# Replacements in an antibody Fv against a nucleotidyltransferase

The target is a nucleotidyltransferase from Verrucomicrobiota, possibly a single domain of it: MKNKHTILQIIRGIEPEIRDFGVANLWMFGSAARDETIIHDVDFLVEFVDRPSFMAFMNLKFFLEEKIGMPVDLFTKQSCPDRFMRRIKSDLLHVA

The starting antibody Fv is: VH: EVQLVESGGGLVQPGGSLRLSCAASGFIDNDGVVHWVRQAPGKGLEWVAYILLGQGSTSYADSVKGRFTISADTSKNTAYLQMNSLRAEDTAVYYCARHSGYFGYPLDYWGQGTLVTVSS VL: DIQMTQSPSSLSASVGDRVTITCRASQSVSSSVAWYQQKPGKAPKLLIYSKITDLSGVPSRFSGSRSGTDFTLTISSLQPEDFATYYCQQNYSRSFELTFGQGTKVEIK

The predicted pose of the binder on its target:
Amino acid sequence: MKNKHTILQIIRGIEPEIRDFGVANLWMFGSAARDETIIHDVDFLVEFVDRPSFMAFMNLKFFLEEKIGMPVDLFTKQSCPDRFMRRIKSDLLHVA
Amino acid sequence: EVQLVESGGGLVQPGGSLRLSCAASGFIDNDGVVHWVRQAPGKGLEWVAYILLGQGSTSYADSVKGRFTISADTSKNTAYLQMNSLRAEDTAVYYCARHSGYFGYPLDYWGQGTLVTVSS
Amino acid sequence: DIQMTQSPSSLSASVGDRVTITCRASQSVSSSVAWYQQKPGKAPKLLIYSKITDLSGVPSRFSGSRSGTDFTLTISSLQPEDFATYYCQQNYSRSFELTFGQGTKVEIK
Repeated sequence: MKNKHTILQIIRGIEPEIRDFGVANLWMFGSAARDETIIHDVDFLVEFVDRPSFMAFMNLKFFLEEKIGMPVDLFTKQSCPDRFMRRIKSDLLHVA
Repeated sequence: EVQLVESGGGLVQPGGSLRLSCAASGFIDNDGVVHWVRQAPGKGLEWVAYILLGQGSTSYADSVKGRFTISADTSKNTAYLQMNSLRAEDTAVYYCARHSGYFGYPLDYWGQGTLVTVSS
Repeated sequence: DIQMTQSPSSLSASVGDRVTITCRASQSVSSSVAWYQQKPGKAPKLLIYSKITDLSGVPSRFSGSRSGTDFTLTISSLQPEDFATYYCQQNYSRSFELTFGQGTKVEIK
């Protein structure tokens, strides 16, 4: 398992590739963003420049999992319920 | 509003064939995933097959490989399950289901199901 | 292959009870677990995906948690409409192939 600092270093190293997926903004949230002692997965909220194809979204998820070496939950800002957005708001850490 | 409607179920003899349809309305993407999931009477959910609409890639559960074929006509927003060499153990309600794609893999859209009965 | 072992297969409970259902994955997976509710004669309904308990139309009494390869659905205060069968579901890593738990029937005591 990796900690918050290591995850952030990895993301910084792959920022150009993240942009190539059409990502405008990427936020981390949840246990990784709070730097909890035990992190089982990494949660990301993504905003794309334009609406992605289904496979563009899924390939970004797979790419992040490959680079981080941990399970990734990937959510679009557009698709999240309002109640969910309110709950994660205080955790959001802009990472790309 | 997104709706999925299955059709084509019915009574068929062992060794027979049926073609199920899953018609989508209100669902706009040509590149998502369609699943078939079945449920035998009194039993749990069993994944059957998927098709990746954009790429045409398919996969099947071992229990149906070589007998069932999933396909899609994106111009009609319809997916199909061609079921051949049917067996009594294929008796089930067949659901089609889809991902939204933006929350990972949950099946957040389901049809109401169509019953297939394989009996003499 | 990922196998999901769901327990218990059935339980009896009263309105107001706290109910816990566990789903164990046979191996570490790349994704989170989905939980579905199914009432007789109806299609399954998505309740929870991963840590998301805030899906539209899903009561806040439903929550999900994880400990290693053990995934838990909790109903904090059981209501009359919660008597149903519950299924967990995972997908294979880097695939859209799915696997379901065997189901847990929640019955009125």

Numbering is sequential along each chain. Binder residues are marked VH or VL, and unmarked residues belong to the target. All structures and binding outcomes here are computed, not measured.

The site has a hydrophobic helical face (Phe54, Met55, Met58, Phe62), a second nonpolar patch (Phe75, Pro81, Phe84) and an acidic cluster (Asp41, Asp43, Asp73). Arg51, Arg83 and Arg87 add positive charge. Each step is compared with the parent sequence, meaning the best design so far.

## Step 1: VH G101I

Predicted binding by the VH G101I variant surpasses that of the starting design. In CDR-H3, glycine grazes Phe54, whereas isoleucine grazes Arg51. Elsewhere, VL Ile52 gains packing on Pro81 and VL Thr53 a hydrogen bond to Arg87, so the benefit may be indirect, perhaps through a stiffer loop. This variant becomes the parent sequence.

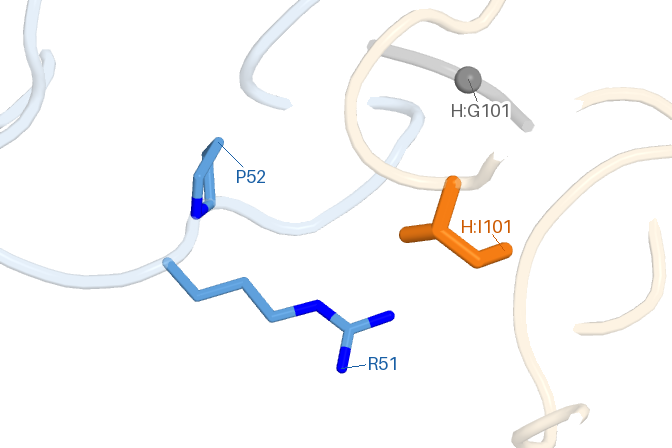
VH G101I near Arg51 and Pro52, with the old binder overlaid on the new pose, the old residue gray, the new orange and the target blue. Throughout, dashed lines are the polar contacts of just the one model drawn; the text counts only contacts that most of the models share.

## Step 2: VH Q55W and VL Y49D/T53F

What these replacements do to predicted binding is weaken it greatly. VH Trp55 loses the glutamine's contact with Met55, and framework VL Asp49 loses the tyrosine's packing on Phe75. VL Phe53 rests against Arg87 instead of hydrogen bonding to it. A carboxylate beside a nonpolar patch may be costly, but no replacement is isolated, and none is kept.

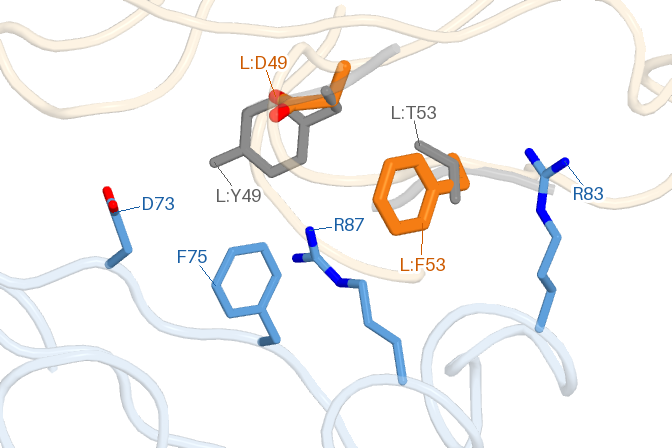
VL Y49D/T53F with Asp73, Phe75, Arg83 and Arg87.

## Step 3: VL L55F

The expectation is that VL L55F leaves binding about unchanged. The CDR-L2 leucine packs against Pro81, while phenylalanine only brushes Pro81 and Arg83. VL Thr53 also loses its hydrogen bond to Arg87, apparently at little cost. The parent sequence stays.

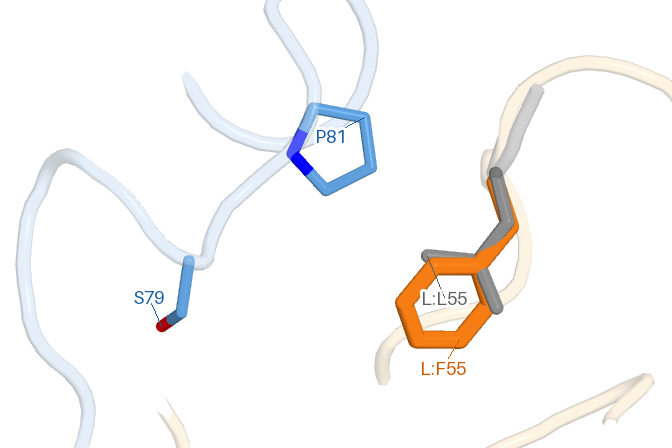
VL L55F beside Ser79 and Pro81.

## Step 4: VH D29Q and VL S31H/Y92F

With these replacements, the Fv is predicted to bind much as before. VH Gln29 gives up the aspartate's salt bridge to Arg51, and VL His31 the serine's hydrogen bond to Asp73. VL position 92 has no stable contact either way. A new hydrogen bond from VH Tyr102 to Arg51 may compensate. Nothing carries forward.

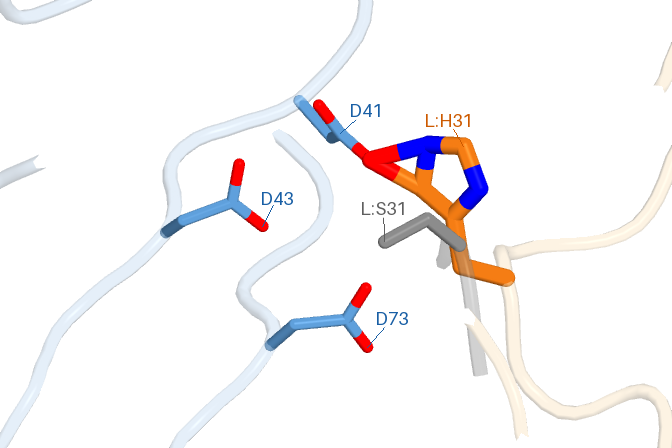
VL S31H near Asp41, Asp43 and Asp73.

## Step 5: VH F27E/F103L and VL F96I

Predicted affinity for this set is essentially unaltered. Both VH phenylalanines touch the target only lightly, so there may be little to lose. In CDR-L3, VL Ile96 keeps the phenylalanine's contacts with Phe54 and Met58 but drops Met55. VH Asp31 also lets go of Phe54. The parent sequence is retained.

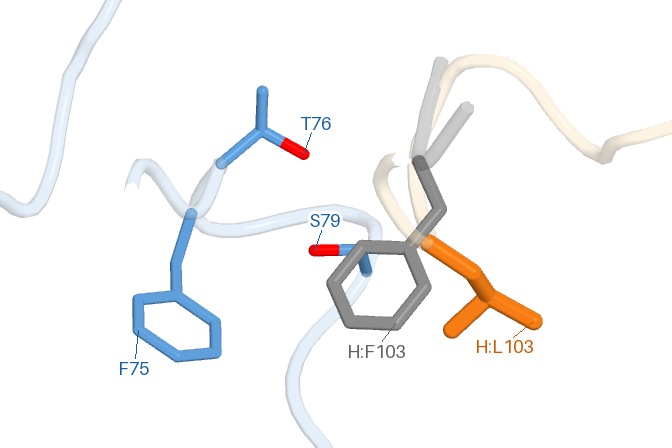
VH F103L with Phe75, Thr76 and Ser79.

## Step 6: VH D31L

For VH D31L, the direction of predicted binding is downward. The CDR-H1 aspartate lies against Ser53 and Phe54 and hydrogen bonds to the Phe54 backbone. Leucine keeps the Ser53 contact but bonds to Phe54 only through its own backbone. Aspartate suits exposed amides at the start of a helix, which may be its advantage here, and it stays.

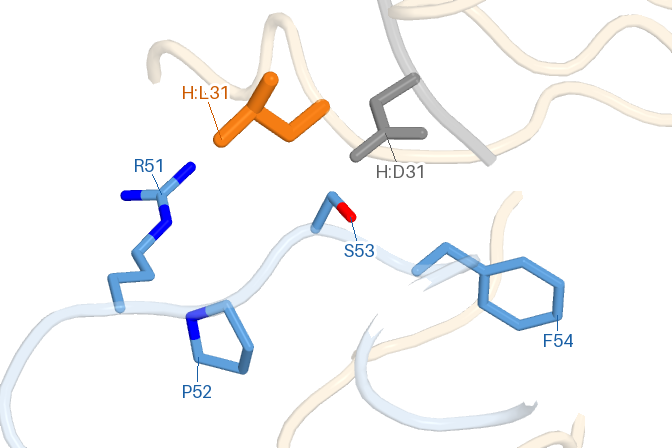
VH D31L beside Arg51, Pro52, Ser53 and Phe54.

## Step 7: VL L55E

Modelled binding by the VL L55E variant trails that of the parent sequence. Glutamate merely skims Pro81 and Arg83, and VL Ile52 also comes off Pro81. Since phenylalanine gives up the leucine's packing without penalty, the likelier problem is charge beside a nonpolar patch. The replacement is dropped.

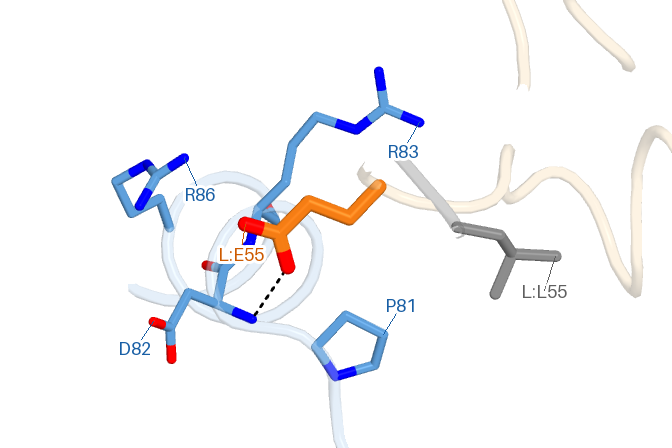
VL L55E near Pro81, Asp82, Arg83 and Arg86.

## Step 8: VH L52S

The computed effect of VH L52S is to weaken binding. The CDR-H2 leucine sits against Phe54, whereas serine, probably too small and polar to cover the ring, makes no lasting contact. VH Asp31 also loses Phe54, and VH Asp29 its salt bridge to Arg51. New hydrogen bonds elsewhere seem not to compensate, and leucine stays.

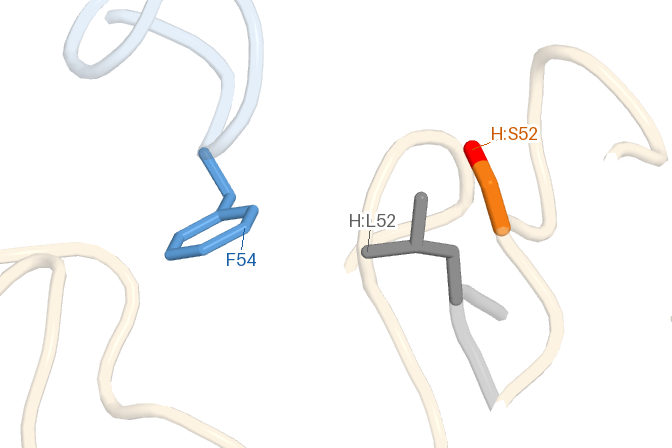
VH L52S next to Phe54.

## Step 9: VH D31V

The prediction is that VH D31V weakens binding. Valine touches Ser53 but has neither packing nor a hydrogen bond with Phe54. With leucine also unfavorable, this position appears to prefer a polar acceptor to a hydrophobic group. Aspartate is kept.

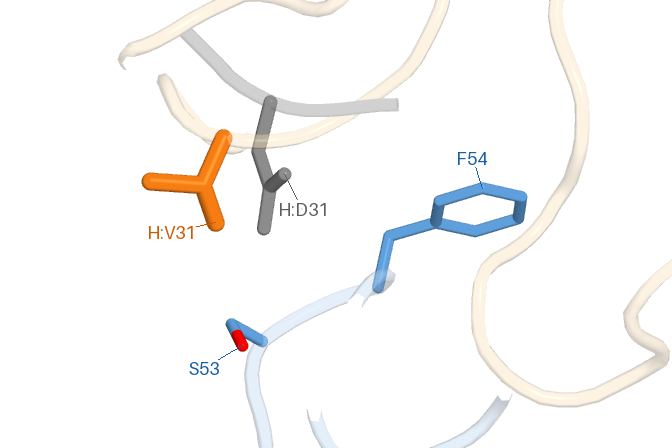
VH D31V beside Ser53 and Phe54.

## Step 10: VL S31I/S32K/D54Q

Carrying VL S31I/S32K/D54Q, the Fv is expected to bind less readily. The hydrogen bonds from both CDR-L1 serines to Asp73 disappear, although VL Lys32 forms salt bridges with Asp41 and Asp73. VL Gln54 forfeits the aspartate's salt bridges to Arg83 and Arg87. The whole pose shifts, further obscuring which change matters, and the set is discarded.

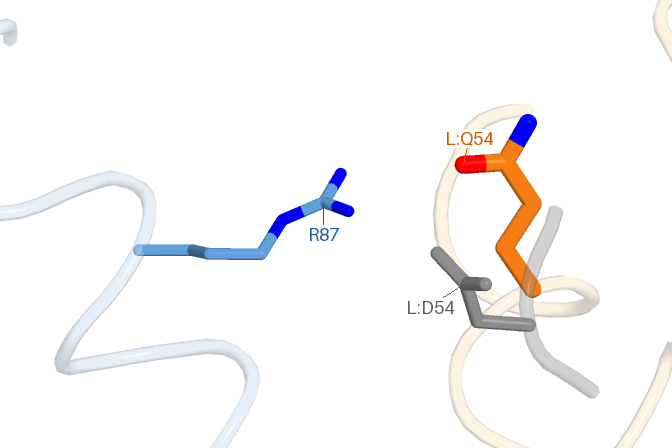
VL D54Q near Arg87, with the old binder overlaid on the new pose.

## Step 11: VH Y102I and VL S32A/F96Y

Modelled affinity for this combination is compromised. VH Ile102 packs on Thr76, Gln78 and Ser79, where tyrosine has only glancing contacts, and VL Tyr96 keeps the phenylalanine's partners. VL Ala32 loses the serine's hydrogen bond to Asp73, though its neighbors form new ones. The cost may lie in VH Asp31 leaving Phe54 and VL Tyr49 leaving Phe75, but the contacts do not settle it. The parent sequence stands.

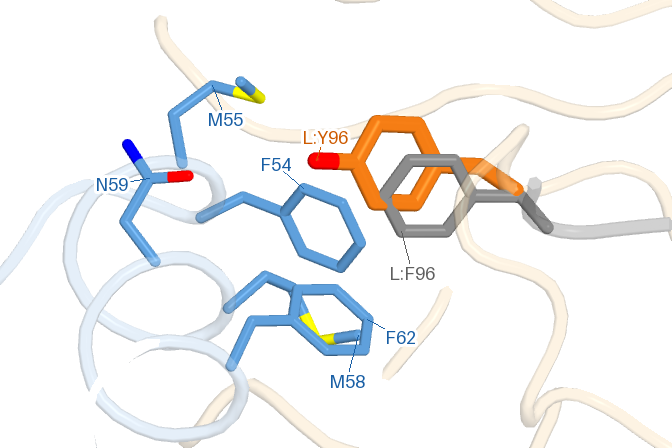
VL F96Y with Phe54, Met55, Met58 and Phe62.

## Step 12: VH L52F/H99K and VL K51M

With these replacements, predicted binding moves sharply downward. In the parent sequence, VH Leu52 and VH His99 pack against Phe54, and VL Lys51 pairs with Asp43. The variant cannot be placed reliably, so its contacts are unknown. Crowding or charge near Phe54 and the missing salt bridge are all plausible causes. None of the replacements is kept.

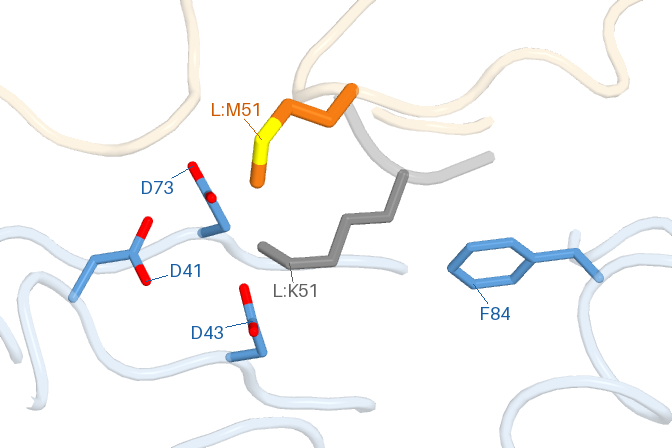
VL K51M with Asp41, Asp43, Asp73 and Phe84.

## Step 13: VL Y49F

Computed binding by the VL Y49F variant resembles that of the parent sequence. Either ring packs against Phe75, suggesting that the hydroxyl contributes little. Tyrosine remains.

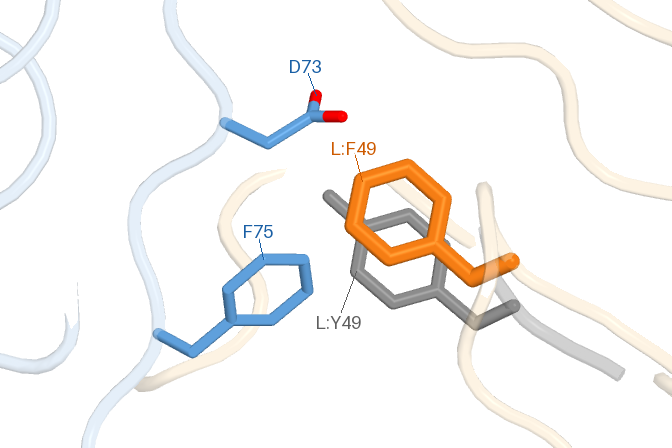
VL Y49F beside Asp73 and Phe75.

## Step 14: VL S32R

What VL S32R does to predicted binding is weaken it. Arginine trades the serine's hydrogen bond to Asp73 for a salt bridge, but also presses against the positively charged Lys61, while VL Tyr49 loses Phe75. Repulsion and bulk probably outweigh the new ion pair. Serine stays.

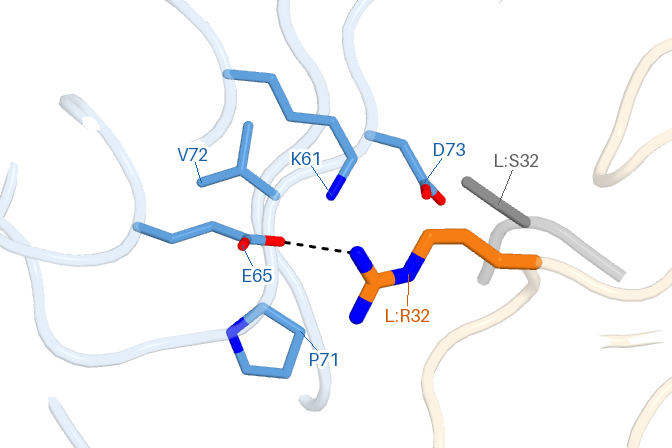
VL S32R among Lys61, Glu65 and Asp73.

## Step 15: VH H99G and VL T53M/L55F

The expectation is that these replacements strengthen binding. VH Gly99 gives up the histidine's contact with Phe54, and VH Ile101 now packs on that ring, perhaps using the freed space. VL Met53 lies against Arg87 in place of the threonine's hydrogen bond, and VL Arg94 gains a hydrogen bond to the Phe62 backbone. VL Phe55 has no stable contact and is neutral alone, which hints at the other replacements without separating them. All are kept.

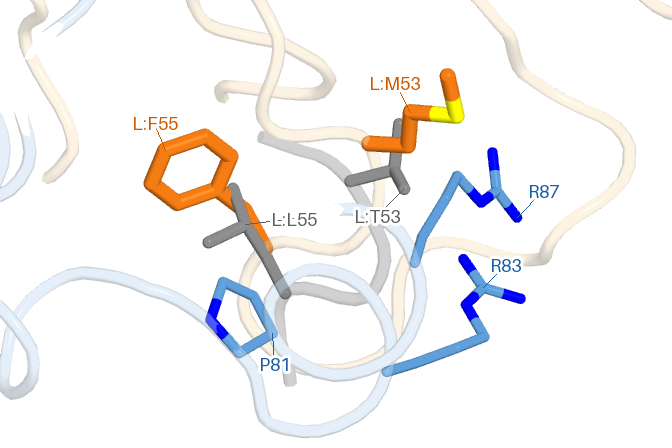
VL T53M/L55F with Pro81, Arg83 and Arg87.

## The resulting design

The best design combines VH H99G/G101I with VL T53M/L55F: VH: EVQLVESGGGLVQPGGSLRLSCAASGFIDNDGVVHWVRQAPGKGLEWVAYILLGQGSTSYADSVKGRFTISADTSKNTAYLQMNSLRAEDTAVYYCARGSIYFGYPLDYWGQGTLVTVSS VL: DIQMTQSPSSLSASVGDRVTITCRASQSVSSSVAWYQQKPGKAPKLLIYSKIMDFSGVPSRFSGSRSGTDFTLTISSLQPEDFATYYCQQNYSRSFELTFGQGTKVEIK

It is predicted to bind far better than the start, with moderate confidence in the modelled interface.

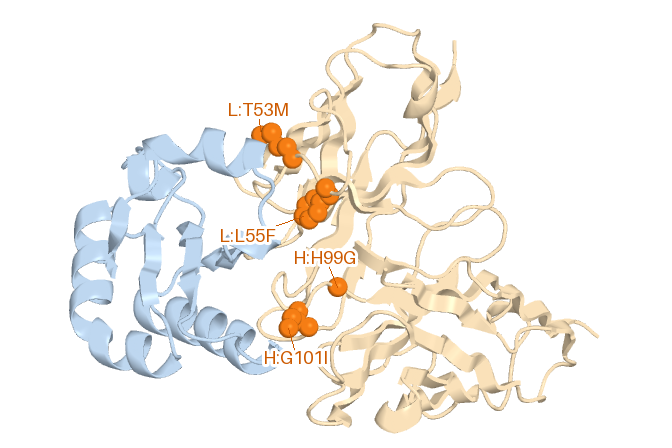
The final complex, with the target pale blue, the binder pale orange and side chains that differ from the start as orange spheres.

## What this target wants

The predictions favor hydrophobic cover for the helical face: VH Val33, VH Leu52 and VH Ile101 around Phe54, with VL Phe96 and VH Tyr105 against Met58. They also favor aspartate at VH position 31, beside the Phe54 backbone.

On the second patch, the favored design has an aromatic ring at VL position 49 and isoleucine at VL position 52 against Phe75, with VL Met53 along Arg87 and VL Asp54 against Arg83. VL Lys51 and VL Ser50 meet the acidic cluster. Several of these positions are never varied alone, so their roles are less certain.

The predictions argue against leucine or valine at VH position 31, serine at VH position 52, glutamate at VL position 55, and a long positive side chain at VL position 32, where reaching Asp73 can also mean meeting Lys61.